A nanobody against a Lar-family restriction alleviation protein

The target was the Lar-family restriction alleviation protein of Clostridium symbiosum, possibly a single domain of it.

Target sequence: MTQIIEVNNLKPCPFCGGEAELRTQENPFGHMTARITCKRCHCTSPILMEGHTVGFVGKPSRYVSLDECVKAAIERWNLRKGESA

Starting nanobody, numbered sequentially along the chain: QVQLQESGGGLVQAGDSLRLSCTTSGSIFSDSEIGWFRQAPGEEREFGASISSSGDTRYADSVKGRFTISRDNAKNTVYLQMNSLKAEDTAVYYCAALGPPDDDDYDYEVYWGQGTQVTVSS

Folding the sequences together gives this model.
Amino acid sequence: MTQIIEVNNLKPCPFCGGEAELRTQENPFGHMTARITCKRCHCTSPILMEGHTVGFVGKPSRYVSLDECVKAAIERWNLRKGESA
Amino acid sequence: QVQLQESGGGLVQAGDSLRLSCTTSGSIFSDSEIGWFRQAPGEEREFGASISSSGDTRYADSVKGRFTISRDNAKNTVYLQMNSLKAEDTAVYYCAALGPPDDDDYDYEVYWGQGTQVTVSS
Repeated sequence: MTQIIEVNNLKPCPFCGGEAELRTQENPFGHMTARITCKRCHCTSPILMEGHTVGFVGKPSRYVSLDECVKAAIERWNLRKGESA
Repeated sequence: QVQLQESGGGLVQAGDSLRLSCTTSGSIFSDSEIGWFRQAPGEEREFGASISSSGDTRYADSVKGRFTISRDNAKNTVYLQMNSLKAEDTAVYYCAALGPPDDDDYDYEVYWGQGTQVTVSS
């Protein structure tokens, strides 16, 4: 089920300037995901998934929550290298 | 390359049992959640059952109590035991593998098999 979550700190779409929105939804396996989509041109951020990561030497497995995915999606969408006044 | 190979499909009578197998390439199996999905003609592919890398199982309501998913890590194989089959279970059954989220960027990939036909005649 896709939910649209009101977020008042999303920058306009970097391609068309249109309004963006944050969506959460389940993937086919039922895990929650987050992404940002432009309402105007329909460009999207990558889809970020909650779950347990793979552990390895020096970096044990950890759980990535939906809230962490949401925060990361917003941060990456708003990151605009090369933009200046 | 990730490869998934289903087997065990066929034609059975209502009330019969059937066991499907999904063998995966060894490099992704131990970290992946493996699932069985199905698609009847003219319908969208739907979730049936899944089993996590740690062995936790989940089932769609339509198959709970009749289907059992299990995994054999030594053989890189996941099984779907289907009991008390009904005509509405007729579909192409797909095995799928879901890798865990990437630790750095949280993205994911789903890998699909080619499917095996299950037909349940009444």

All structures and outcomes described here were predicted by computation, and none was measured in an assay.

The first mutant carried R58I in CDR2, where the arginine had hydrogen-bonded to the backbone of target F29. It ranked lower than the starting nanobody, which remained the working design. The model could not place the mutant with confidence, but an isoleucine side chain cannot donate a hydrogen bond, a plausible reason for the decline.

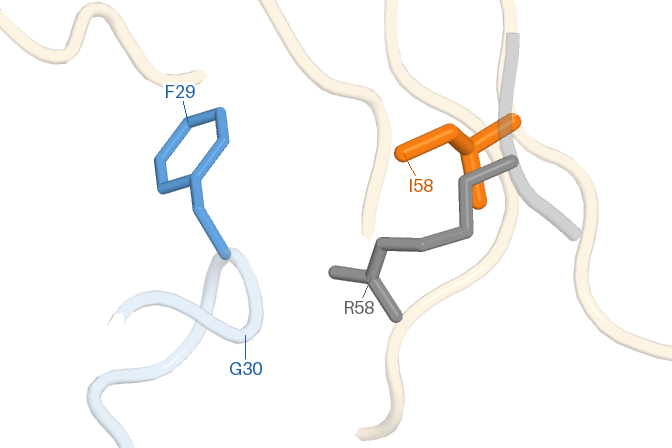
R58I near target F29 and G30, with the old side chain in gray, the new one in orange and target residues in blue. In every panel, a dashed line is a polar contact in that particular model; the description keeps to bonds found in a majority of the models.

D31H in CDR1 was paired with G99A in CDR3. The aspartate had rested against target V54, and the glycine had grazed target M49. The ranking was essentially unchanged, and neither edit was kept. The histidine lay against the same valine and the alanine found no lasting partner, so the new side chains seemed to add little.

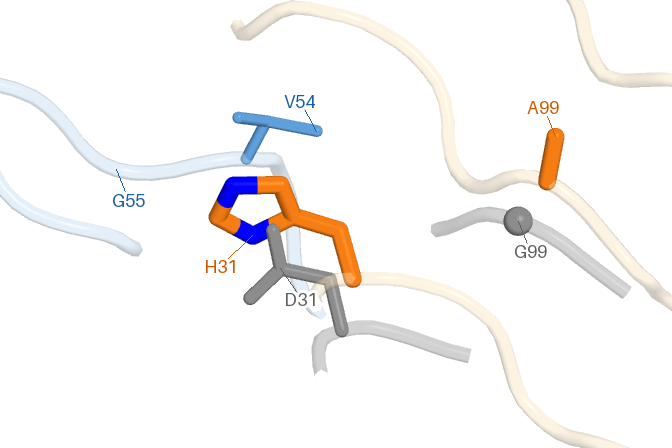
D31H and G99A, shown with target V54 and G55.

D102Y and D107L replaced two CDR3 aspartates that had only brushed target T53 and I47, respectively. The pair was computed to be favorable and entered the working design. Y102 packed against target V54 and F56, while L107 lay lightly along target P46, I47 and L48. Trading charges for hydrophobic surface probably suited these nonpolar patches, although the gain could not be divided between the edits.

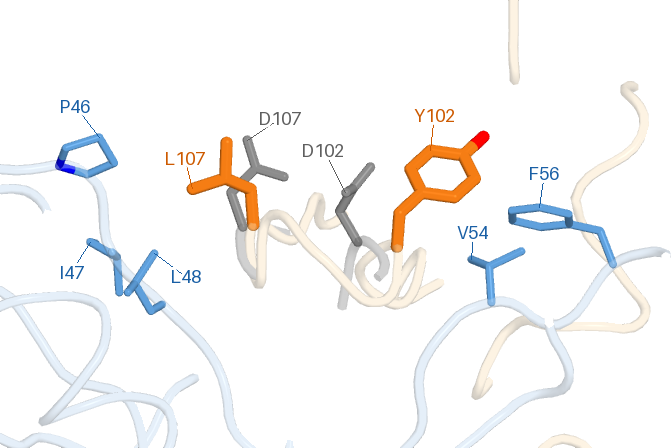
D102Y and D107L beside target P46, I47, L48, V54 and F56.

P101A altered a CDR3 proline that had leaned on target M49 and formed a backbone hydrogen bond with target V54. By the model, this mutant was more likely to bind, and it became the working design. Alanine kept the hydrogen bond but gave up the methionine contact. Binder D103 gained a backbone hydrogen bond to target R62, while binder Y102 lost touch with target F56. Removing the rigid ring may have let the loop settle more comfortably.

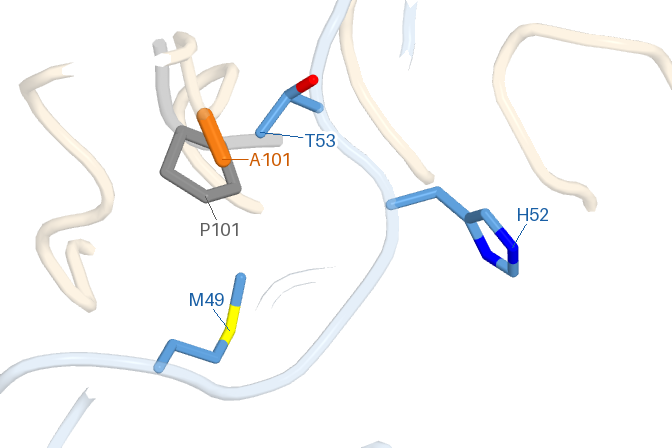
P101A with target M49, H52 and T53.

In CDR1, E33I replaced a glutamate that had packed against target F29 and hydrogen-bonded to target H31. The mutant ranked far lower and was set aside. Isoleucine still touched the phenylalanine but could not bond to the histidine, and several CDR3 contacts rearranged. Nonpolar contact alone apparently could not replace the polar interaction.

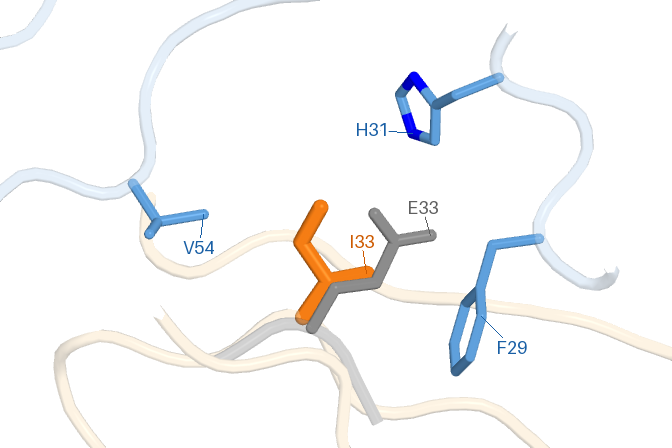
E33I among target F29, H31 and V54.

S54K in CDR2 and D105P in CDR3 changed residues with no persistent target contact. Together they were computed to be unfavorable and were dropped. The lysine just reached target H52, and the proline skimmed target T53, R62 and V64. Binder A101 and Y102 lost their hold on target V54, perhaps because proline constrained the loop.

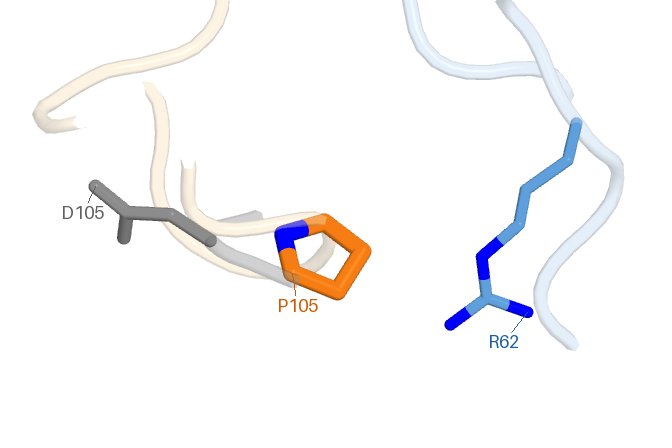
D105P near target R62.

Another mutant combined S54K with I34M, at a CDR1 isoleucine that had been in marginal contact with target F29. It ranked below the working design. Methionine made the same faint contact, and the lysine grazed target S61. Hydrogen bonds from binder D103 to target R62 and from binder Y108 to target I47 disappeared, though the edited residues' own contacts did not explain why.

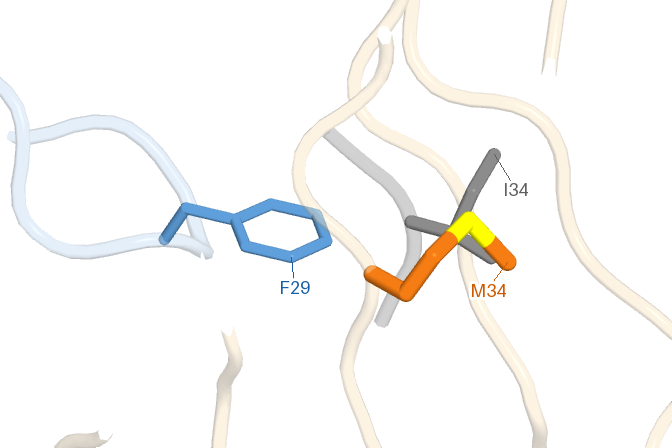
I34M beside target F29.

A101N and Y108T both lay in CDR3. The alanine had bonded through its backbone to target V54, while the tyrosine had packed against target N27, T33, I47 and M49 and bonded to the I47 backbone. The model judged this mutant less likely to bind, and it was not adopted. Both backbone bonds survived, and the asparagine added contact with target T53. Threonine, however, no longer reached target N27 or T33, so the smaller side chain may have left that surface poorly covered.

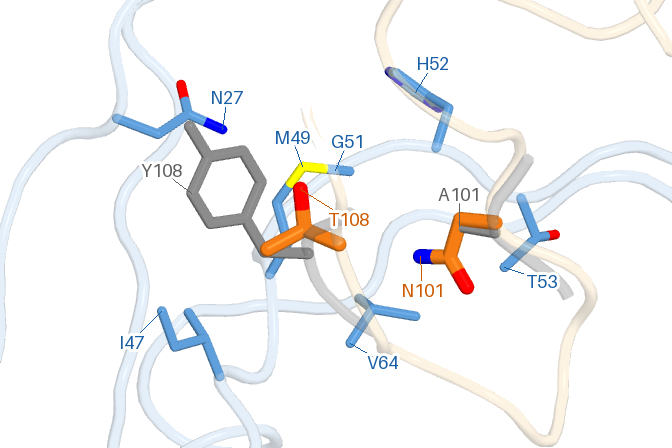
Y108T and A101N with target N27, I47, M49, G51, H52, T53 and V64.

I34M and D105P were then combined, at positions with slight contact to target F29 and no regular partner, respectively. This pairing ranked lower, leaving the working design unchanged. Methionine stayed at the fringe of target F29, and proline brushed target T53 and F56. As in the earlier D105P mutant, binder A101 and Y102 let go of target V54, again suggesting an altered loop shape.

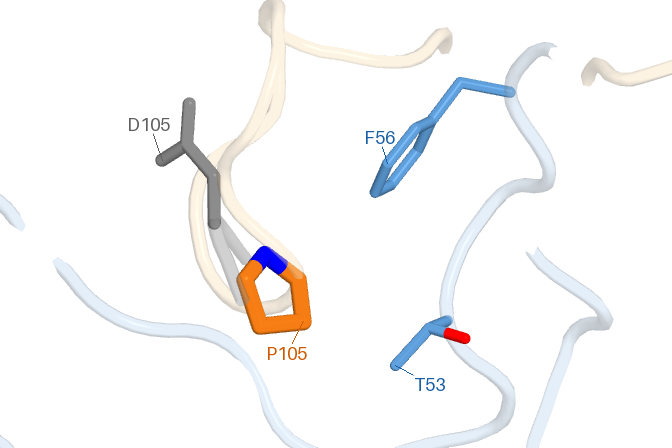
D105P next to target T53 and F56.

G35R replaced a CDR1 glycine at the edge of target F29, and Y108F removed the hydroxyl from the tyrosine covering target N27, T33, I47 and M49. The combination was computed to be strongly unfavorable and was discarded. No reliable pose emerged. Arginine may have been too bulky for the glycine's space, but a cost from the missing hydroxyl could not be excluded.

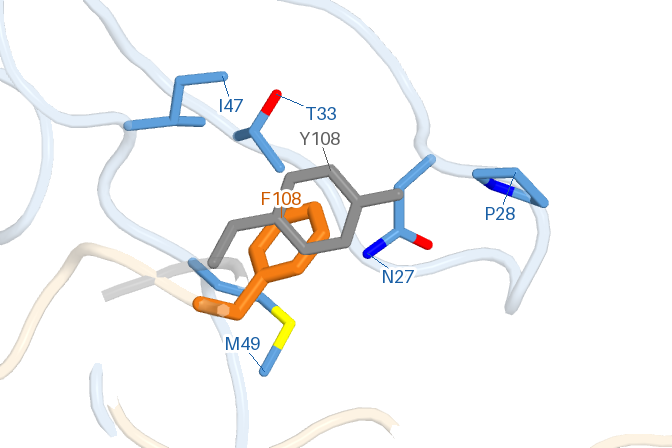
Y108F laid onto the earlier design's pose, with target N27, P28, T33, I47 and M49.

Y102R changed only the tyrosine lying against target V54. The mutant was much less likely to bind, by the model, and the tyrosine stayed. Arginine left the valine and made only glancing contact with target T53. This single edit suggested that the nonpolar patch suited an aromatic ring much better than a flexible, charged chain.

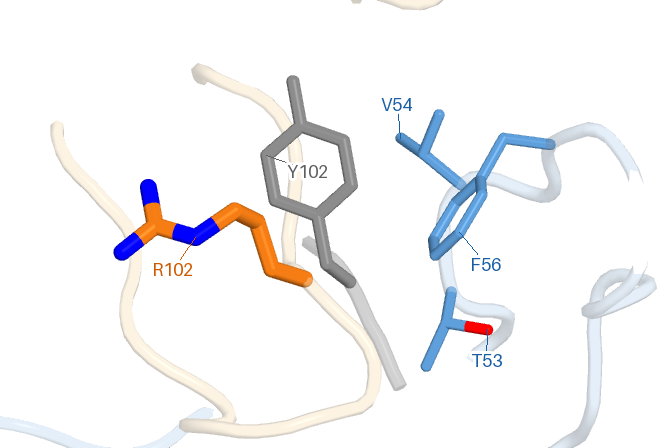
Y102R with target T53, V54 and F56.

E33F put an aromatic ring in place of the glutamate that met target F29 and H31. It ranked far below the working design, and its pose was uncertain. Like isoleucine, phenylalanine lacks a hydrogen-bonding side chain, so both results pointed to the value of the bond to target H31.

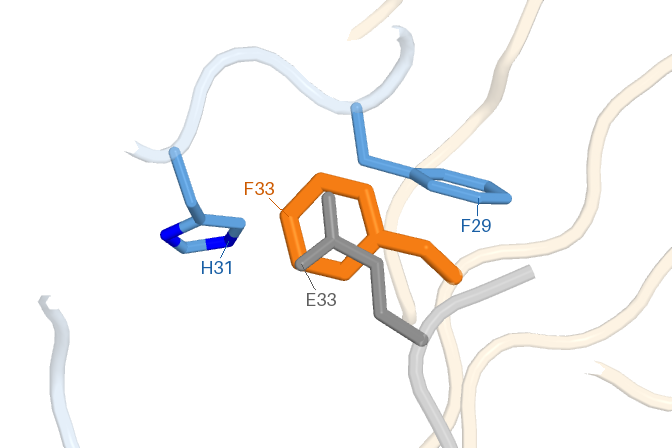
E33F near target F29 and H31.

Y102E and D103Y changed neighbors in CDR3. The tyrosine had touched target V54, and the aspartate had lain against target K59 and R62, with a salt bridge and a backbone hydrogen bond to the latter. The result was computed to be unfavorable, and neither edit was retained. Glutamate found no stable partner, while the new tyrosine packed on target F56. Binder D105 took over the salt bridge to target R62, which apparently did not make up for the lost contacts.

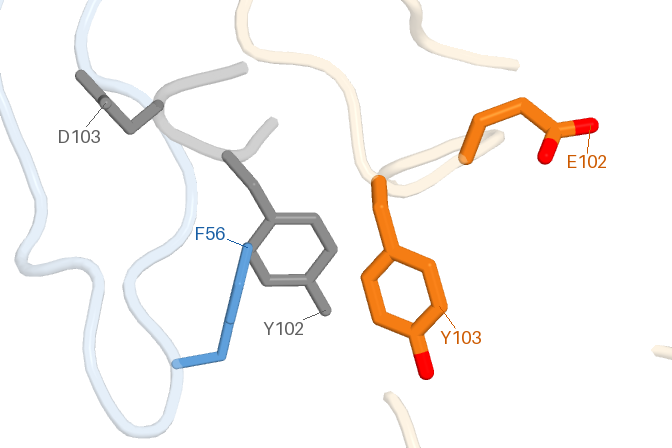
D103Y and Y102E near target F56, with the old binder laid onto the new pose.

D103L and Y108L placed leucines at the aspartate paired with target R62 and at the tyrosine spanning target N27, T33, I47 and M49. This mutant ranked much lower and was abandoned. Its position on the target could not be predicted confidently. Losing a charge pair and a broad ring together was a plausible cause, though their shares were unknown.

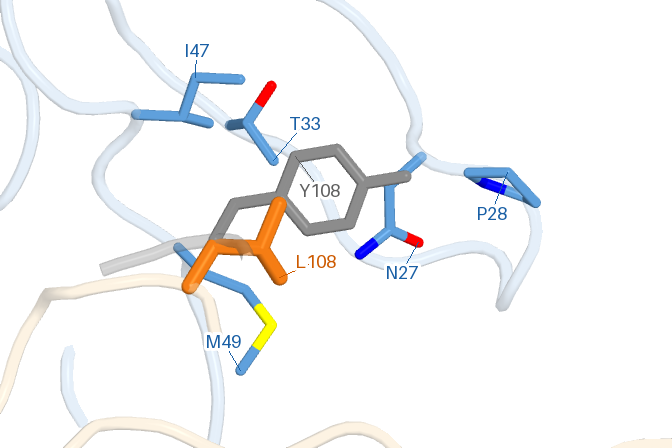
Y108L with target N27, P28, T33, I47 and M49.

L98I and Y106M altered two hydrophobic contacts in CDR3. The leucine had touched target F29 and M49, and the tyrosine had nestled among target L48, V64, C69 and A72, with a backbone bond to M49. By the model, binding became far less likely, and the working design stood. Both replacements kept those partners, and methionine also reached target E68. The local contacts therefore did not explain the drop, although binder A101 and Y102 did lose target V54.

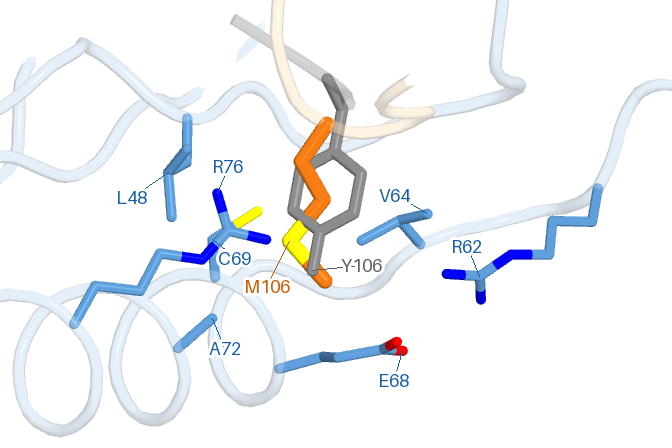
Y106M among target L48, R62, V64, E68, C69, A72 and R76.

L98Y and L107F enlarged two leucines, the former against target F29 and M49 and the latter lightly touching target P46 through M49. The pair was computed to be highly unfavorable and was not kept. Y98 retained only target F29, and F107 packed on target P46 and L48. The whole nanobody shifted, pulling binder E33 off target F29 and binder F37 off target P28. The added bulk may not have fitted the original pose.

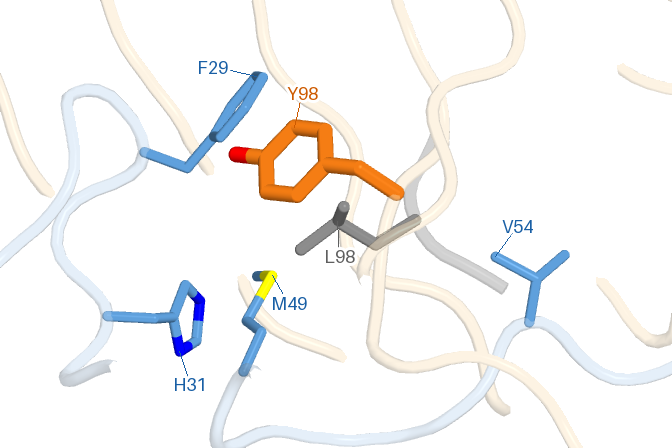
L98Y with target F29, H31, M49 and V54, the old binder laid onto the new pose.

Y102E was next joined by L107Q, replacing the tyrosine on target V54 and the leucine skirting target P46 through M49. The mutant fell far lower in rank and was passed over. Glutamine touched target P46, but glutamate again had no steady contact, and binder D103 lost target R62. Polar side chains probably matched these nonpolar surfaces poorly.

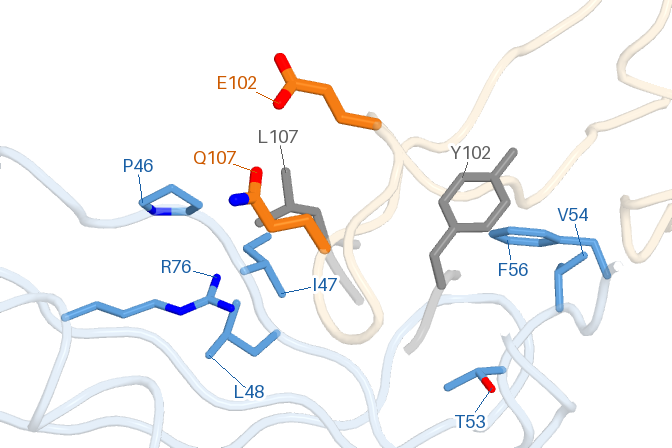
L107Q and Y102E with target P46, I47, L48, T53, V54, F56 and R76.

S50K changed a CDR2 serine against target F29, while D103Y replaced the aspartate beside target K59 and R62. This mutant was less likely to bind, by the model, and was not carried forward. The lysine bonded to the backbone of target F29, but binder R58 lost its own bond there. The tyrosine touched only target K59. One hydrogen bond had apparently been exchanged for another while a salt bridge was forfeited.

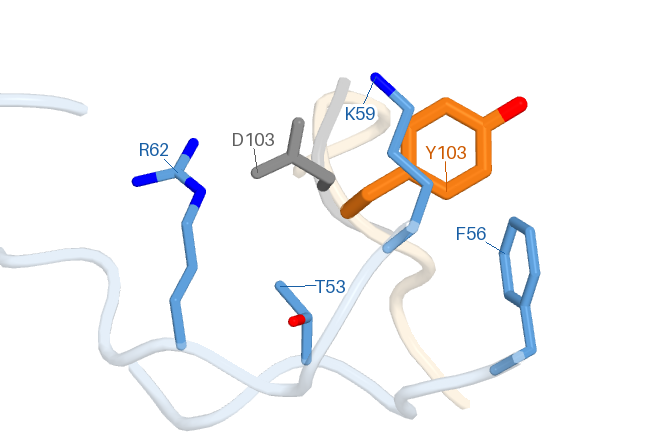
D103Y near target T53, F56, K59 and R62.

I28D in CDR1 and G99S in CDR3 changed residues without sustained target contact. The mutant ranked higher and became the working design. Neither new residue engaged the target steadily, so any effect was probably indirect. Binder D104 formed a salt bridge with target R76, binder D105 paired with target K59 and R62, and binder P100 packed on target V54. Binder A101 and Y102 left that valine, with the tyrosine now on target F56. Similar shifts had appeared in lower-ranking mutants, so they did not by themselves explain the gain.

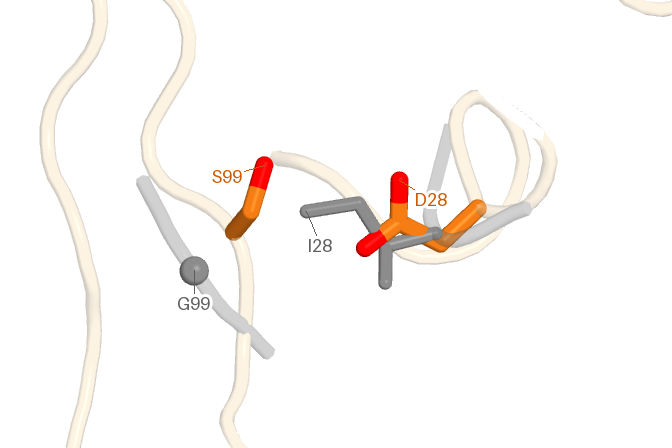
I28D and G99S, with no target residue close enough to be drawn.

The best design overall thus carried I28D, G99S, P101A, D102Y and D107L. It ranked far higher than the starting nanobody, and its interface was predicted with confidence.

Final sequence: QVQLQESGGGLVQAGDSLRLSCTTSGSDFSDSEIGWFRQAPGEEREFGASISSSGDTRYADSVKGRFTISRDNAKNTVYLQMNSLKAEDTAVYYCAALSPAYDDDYLYEVYWGQGTQVTVSS

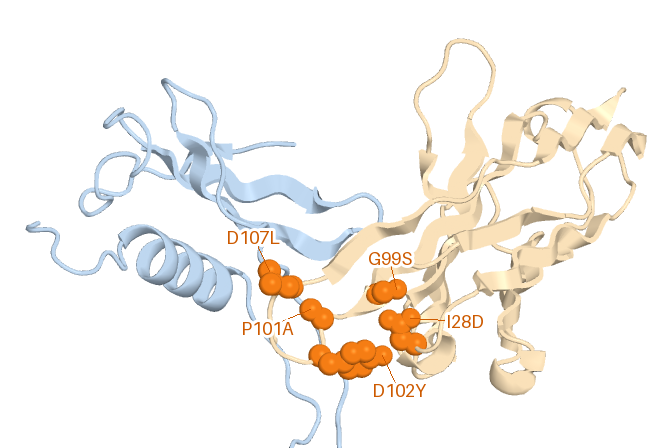
The final complex, with the target in pale blue, the binder in pale orange and side chains that differ from the start as orange spheres.

Taken together, the predictions favored a binder that surrounded target F29 with F37, A96 and L98, backed by hydrogen bonds from E33 to target H31 and from R58 to the F29 backbone. In CDR3, they favored an aromatic residue at 102 for target V54 and F56, and alanine over proline at 101. Binder aspartates at 103 to 105 suited the basic target residues K59, R62 and R76. Binder Y106 against target L48 and the nearby helix, binder Y108 against target M49 and leucine at 107 also appeared worth keeping, though edits at these positions were made only in combination.

The clearest changes to avoid, by the model, were nonpolar replacements at binder positions 33 and 58 and a charged residue at 102. Paired edits also cautioned against added bulk at 35 or 98, proline at 105 and smaller side chains at 106 or 108.